Engineer: The target is a putative cupin superfamily sugar epimerase from Actinomycetes. Its sequence is: MRSDDLIASLDLAPHPEGGCFRRVYTSPLSLGDRAAVTSIYYLMTSAQPEGRLHRNRSDILHYHLEGGPIDYLLLGPDGDLRHERLHADRRDLLVPGGCWKASRLPAGVTYALVAEVVTPGFDFADHEFGTEAALAGSPHLDELRPFLHP

The starting binder is a nanobody: QVQLVESGGGLVQTGDSLRLSCAASGRTFSDAVLGWFRQAPGKERELVAAISWSGTSTYYADFAKGRFTISRDNAKNMLYLRMSSLKPEDTAVYYCAALLAEIKPDRPETYNYWGQGTQVTVSS

Backbone model:
């Protein structure tokens, strides 16, 4: 399986959101009490074709590197839900800080490899999983419920 | 080969202080969350404290707040736990661990690498 080869060659480990990842870069430059930027490889496979809904305080840039398409569901602070797809004909997506993000592989897709760039750099104090309570009152809760962290 | 090795455990008296150290080898963890966990006989492994890669964010279990201090030295690839005002209830094997994802630092199942543990015994 190509995804097994990528896990081995890129030294990827399981991610709590789903899929596999590795930290690639942590900037020695600072932005306040964070690195200026951090980046990862992120691999989603058909074994777990859904990325858990989460929100980060920082901006996250996504770049499609290899494999099939990957879909994103983005819930902004205005309550608007957007659907975005990354693949060969569109390889970049910015998810601004404060937006909820979930992801999935479309049916029949076996893997997608993405680079994610976080600025200011990632810190666990800035990350939050989506829950029923966090999304209480959203008209999109039913559509997002499959992506919630239990 | 990646290894985390704890040291500094031992037998101490109630009220004493102790500093645990964790040396990492085989890779640097300057980009990872580091944490201390403990396990008493017959109990589940539980978080003591966790610290972000930069040292700017920390998380402490309730029993550790005000008594324990987690710190790290990324240049030496070292993690530390200073424990003060020790009680018999703190008797446990203490483990250091590394979490690459930097998410949910309080959950042992998310950590990717573990040390072998060091025994801390606090007598009356």

Where does it sit?

Analyst: On a surface of strands, loops and helix that includes the target's aromatic Phe21, Phe122, Phe124 and Phe129 and its charged Glu17, Arg23, Asp33 and Asp123. Numbering is sequential along each chain, with no antibody scheme. Every structure here, and every rise, fall or tie in affinity, is computed rather than measured.

Engineer: The first candidate has asparagine in place of Ser54 in CDR2 and phenylalanine in place of Thr110 in CDR3. Does it retain less affinity than the start?

Analyst: No, it is predicted to hold far more, and becomes the parent sequence for the next mutations. Thr110 has no stable partner, whereas Phe110 rests against target Pro16 and Phe129. Asn54 makes no lasting contact, and binder Ser52 loses its hydrogen bond to target Asp123. The new nonpolar packing probably explains the gain, though neither mutation is tested alone.

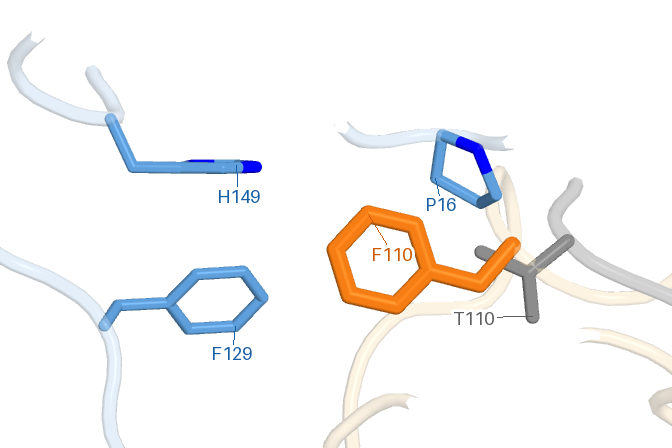
Phenylalanine (new, orange) in place of Thr110 (old, gray), with target Pro16, Phe129 and His149 (blue). Here and below, any dashes link polar atoms that lie close in one sampled model; only those that persist from model to model count as bonds in the text.

Engineer: Take glutamate in place of Asp31 and isoleucine in place of Val33, in CDR1. Is the effect positive, negative or null?

Analyst: About null, by prediction, so the parent stays. Either acid only grazes target Arg23 and Thr26, and isoleucine meets target Phe124 as valine does. The extra carbons find no new partner.

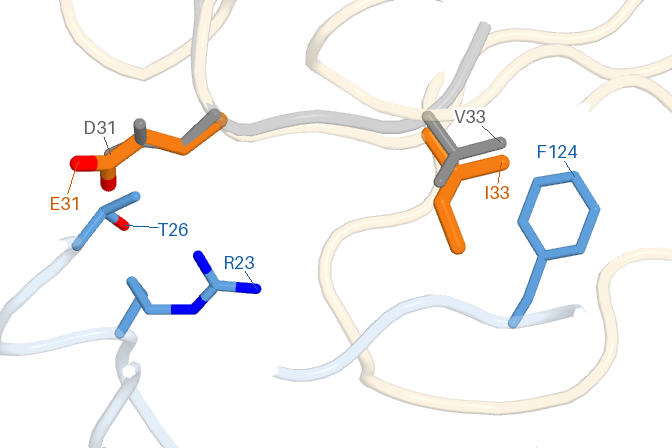
Glutamate in place of Asp31 and isoleucine in place of Val33, with target Arg23, Thr26 and Phe124.

Engineer: Tell me plainly whether serine in place of Ala101 with lysine in place of Glu102, in CDR3, helps or harms.

Analyst: It harms predicted binding greatly. In the parent, Ala101 nestles against target His15, Pro16 and Phe21, and Glu102 forms a salt bridge with target Arg23. The candidate cannot be placed reliably, so its contacts are unknown. Lysine may repel the arginine, and serine may suit that largely nonpolar patch poorly.

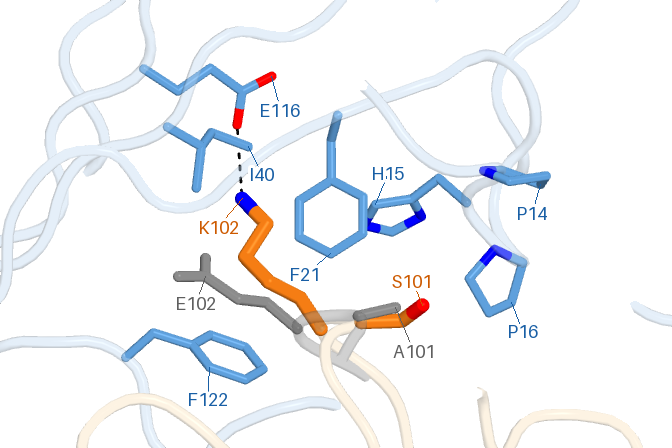
Serine in place of Ala101 and lysine in place of Glu102, with target residues including His15, Pro16, Phe21 and Phe122.

Engineer: Is binding diminished with asparagine in place of Thr56 in CDR2 and glycine in place of Lys104 in CDR3?

Analyst: No, modelled binding is enhanced, and this becomes the parent sequence. Asn56 keeps threonine's hydrogen bond to the target's Asp33 backbone and adds packing there. Position 104 loses a backbone hydrogen bond to target His127, but neighbouring Ile103 gains contact with target Phe122 and His127. Glycine may let the loop settle, though either mutation could be responsible.

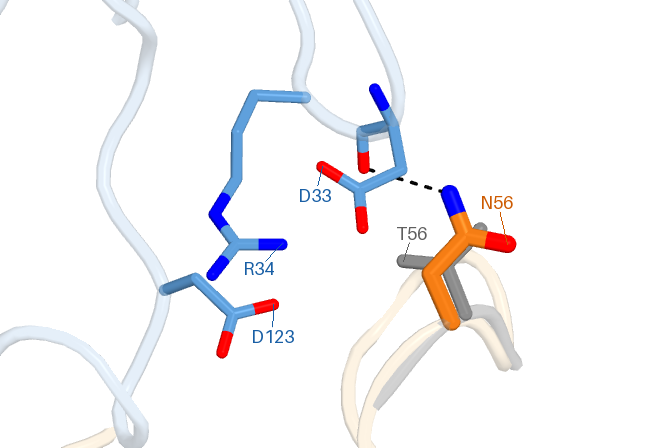
Asparagine in place of Thr56, with target Asp33, Arg34 and Asp123.

Engineer: What affinity change is expected from glycine in place of Asn56 and isoleucine in place of CDR3's Pro105?

Analyst: A decrease. Glycine gives up both the hydrogen bond and the packing at target Asp33, while isoleucine still meets target Phe124 as proline does. The loss at Asp33 is a plausible cause.

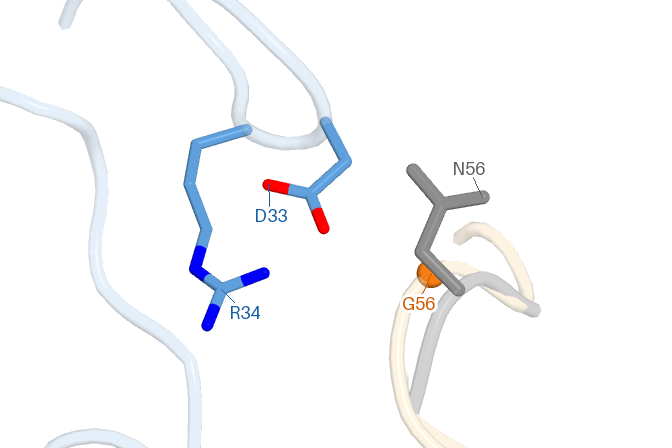
Glycine in place of Asn56, with target Asp33 and Arg34.

Engineer: Gain, loss or no change from histidine in place of Ser52 in CDR2?

Analyst: A large predicted loss. Histidine keeps serine's contact with target Phe124, reaches Asp123 and hydrogen-bonds to the Phe122 backbone, although binder Asp31 leaves target Arg23. These mostly added contacts don't explain the result; perhaps the ring is too bulky here.

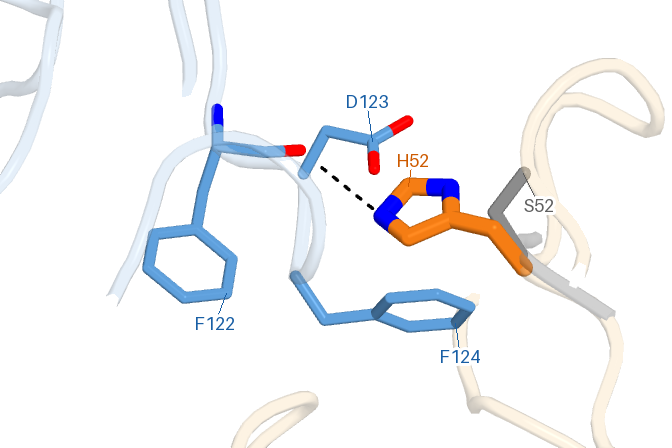
Histidine in place of Ser52, with target Phe122, Asp123 and Phe124.

Engineer: With valine in place of CDR2's Thr58 and tyrosine in place of Pro105, does the binder retain less affinity?

Analyst: Yes, far less, as modelled. Position 58 only brushes target Phe124 either way, and Tyr105 lies against it as proline does. Elsewhere, binder Asp31, Tyr59 and Leu100 lose their respective contacts with target Arg23, Phe124 and Phe21. Exchanging rigid proline for a large aromatic may disturb the surrounding fit.

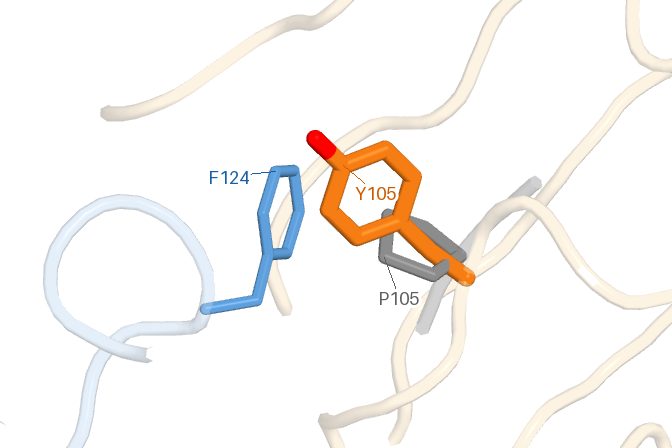
Tyrosine in place of Pro105, with target Phe124.

Engineer: Is the effect of methionine in place of Ile103 and aspartate in place of Arg107, in CDR3, positive, negative or null?

Analyst: Negative, by prediction. Methionine keeps isoleucine's target partners, Glu17, Phe122, His127 and Phe129, and adds His15 and Pro16, but binder Ala101 loses His15. Asp107 drops arginine's faint contact with target His149. Methionine's flexibility or the reversed charge could be the cost.

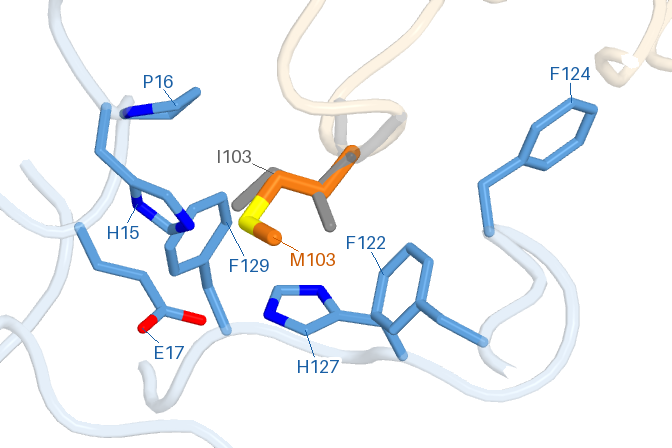
Methionine in place of Ile103, with target His15, Pro16, Glu17, Phe122, Phe124, His127 and Phe129.

Engineer: Does isoleucine in place of Glu102 help or harm?

Analyst: It harms computed binding severely. Contact with target Phe122 survives, but the salt bridge to target Arg23 is gone. As a lone mutation, this strongly suggests that the charge pair matters, consistent with the earlier lysine candidate.

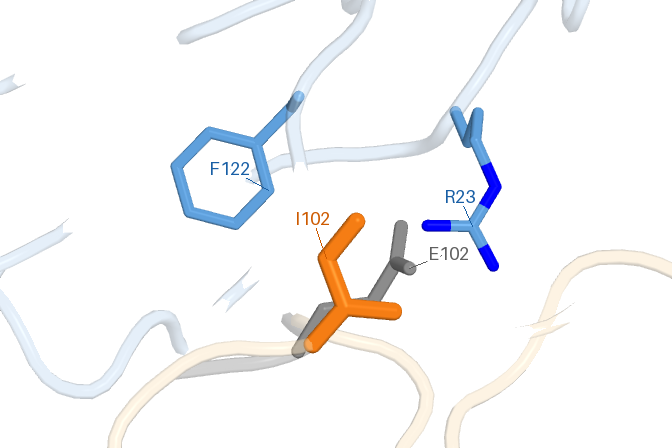
Isoleucine in place of Glu102, with target Arg23 and Phe122.

Engineer: Is binding diminished with threonine in place of Asn56 and glycine in place of Phe110?

Analyst: Yes, predicted binding is greatly diminished. Thr56 stays against target Asp33 and trades the hydrogen bond there for one to target Arg34. Gly110 loses target Phe129 and scarcely reaches Pro16. The missing ring probably matters, though threonine may share the blame.

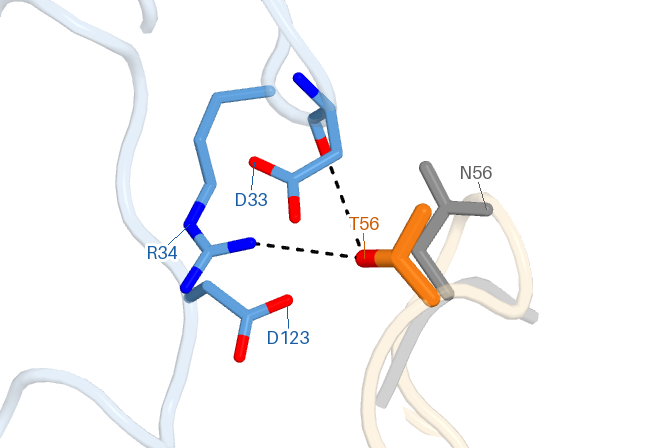
Threonine in place of Asn56, with target Asp33, Arg34 and Asp123.

Engineer: What is the expected affinity change for valine in place of Ile103?

Analyst: A decrease. Valine keeps target Glu17, His127 and Phe129 and picks up Pro16, but loses Phe122. One carbon smaller, it may fill the space less well, and new hydrogen bonds from binder Gly104 and Arg107 apparently don't compensate.

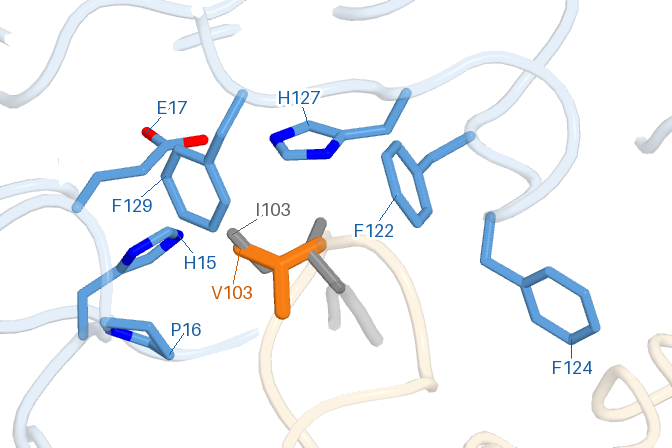
Valine in place of Ile103, with target His15, Pro16, Glu17, Phe122, Phe124, His127 and Phe129.

Engineer: Gain, loss or no change from aspartate in place of Trp53 in CDR2?

Analyst: A predicted gain, making this the parent sequence. Tryptophan lies against target Thr26 and Ala35; aspartate instead forms a salt bridge with target Arg23, which already pairs with binder Glu102. Binder Asp31 also gains a hydrogen bond to Thr26. These polar interactions seem to outweigh the lost packing, including that of binder Ile103 on target Phe122 and His127.

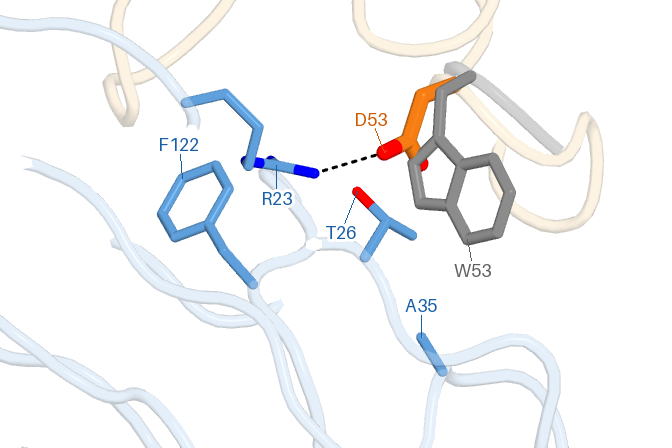
Aspartate in place of Trp53, with target Arg23, Thr26, Ala35 and Phe122.

Engineer: Does a candidate with lysine in place of CDR1's Arg27 and tyrosine in place of Phe110 retain less affinity?

Analyst: No, it is predicted to retain about the same, and the parent stays. Lys27 lacks arginine's salt bridge to target Asp11. Tyr110 keeps target Pro16, loses Phe129, and hydrogen-bonds to Glu17 and His149. The gains and losses may cancel.

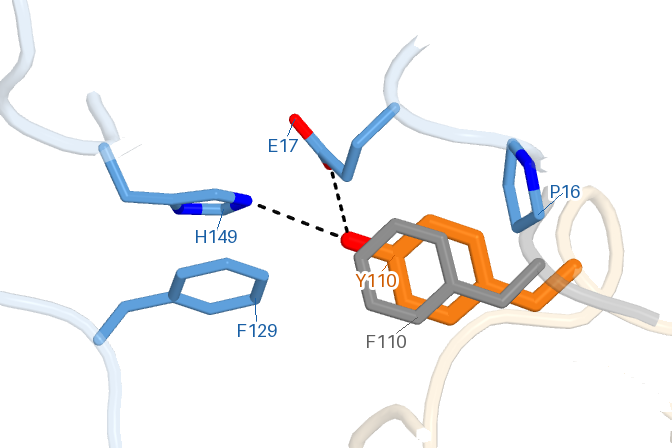
Tyrosine in place of Phe110, with target Pro16, Glu17, Phe129 and His149.

Engineer: Consider glutamine in place of Asp31 and arginine in place of Val33. Positive, negative or null?

Analyst: Strongly negative, as computed. Gln31 loses aspartate's hydrogen bond to target Thr26 and only skims Arg23. Arg33 preserves valine's contact with target Phe124 but brings a positive charge close to Arg23. Removing an acid and adding a base there probably turns attraction toward repulsion.

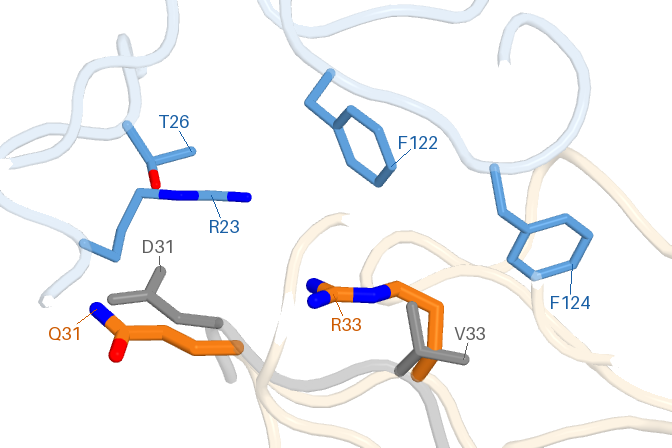
Glutamine in place of Asp31 and arginine in place of Val33, with target Arg23, Thr26, Phe122 and Phe124.

Engineer: Tell me whether phenylalanine in place of Ser52 with histidine in place of Asn54 helps or harms.

Analyst: It harms modelled binding greatly. Phe52 still meets target Phe124, but His54 lacks the hydrogen bond that Asn54 makes to the target's Asp33 backbone in this parent. Binder Asn56 loses its matching bond, and Asp53 its salt bridge. Given the earlier histidine at 52, bulk there may be distorting CDR2.

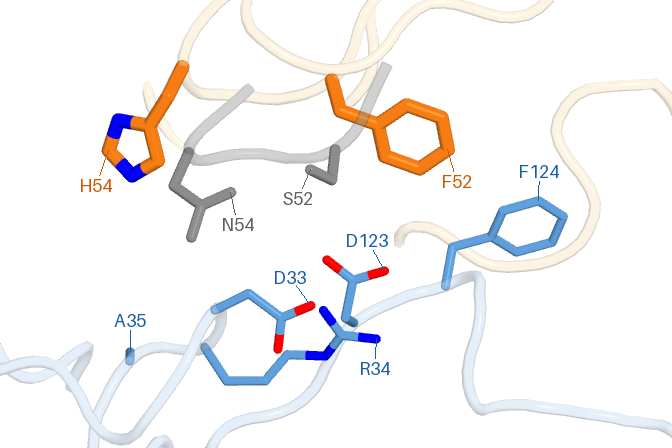
Phenylalanine in place of Ser52 and histidine in place of Asn54, with target Asp33, Arg34, Ala35, Asp123 and Phe124.

Engineer: Is binding diminished with valine in place of CDR2's Ile51 and isoleucine in place of Phe110?

Analyst: No, predicted binding is about the same, so the parent stays. Position 51 hardly reaches target Phe124 either way. Ile110 keeps target Pro16 but loses Phe129 and His149, while binder Arg107 gains a salt bridge with target Glu17, which may compensate.

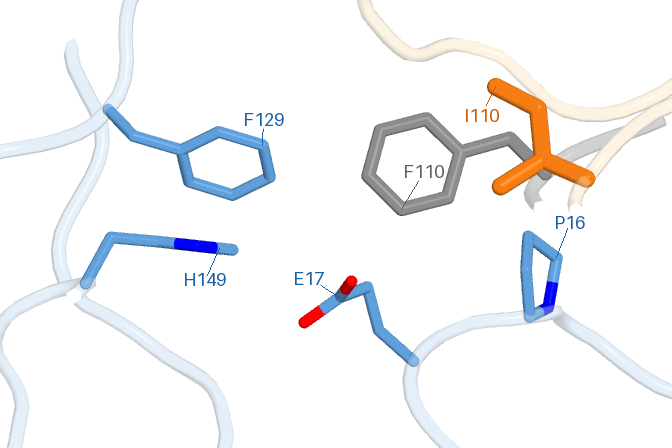
Isoleucine in place of Phe110, with target Pro16, Glu17, Phe129 and His149.

Engineer: Which design is best overall?

Analyst: The one combining Asp53, Asn54, Asn56, Gly104 and Phe110. It is predicted to bind far better than the start, with a confidently modelled interface. Its sequence is: QVQLVESGGGLVQTGDSLRLSCAASGRTFSDAVLGWFRQAPGKERELVAAISDNGNSTYYADFAKGRFTISRDNAKNMLYLRMSSLKPEDTAVYYCAALLAEIGPDRPEFYNYWGQGTQVTVSS

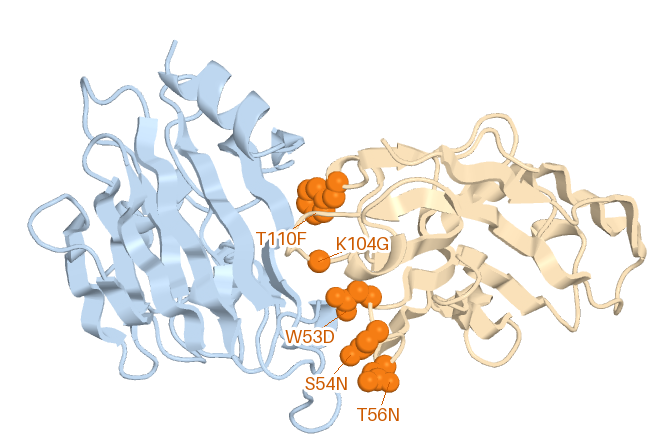
The final complex, with the target pale blue, the binder pale orange and side chains that differ from the start as orange spheres.

Engineer: What does this target want from a binder?

Analyst: The predictions favor acids around target Arg23, with salt bridges from binder Asp53 and Glu102 and support from Asp31. They also favor hydrogen bonds to the target's Asp33 backbone, here from binder Asn54 and Asn56.

For packing, they favor compact binder residues Val33, Ser52 and Pro105 around target Phe124, Ala101 against target Pro16 and Phe21, and isoleucine over valine at binder position 103. Position 110 seems to need a substantial side chain on target Pro16, with phenylalanine, tyrosine and isoleucine candidates faring alike. Several of these preferences rest on paired mutations.

They disfavor positive charge near target Arg23, losing the acid at binder position 102, rings at 52, and probably tyrosine at 105 or glycine at 56 or 110.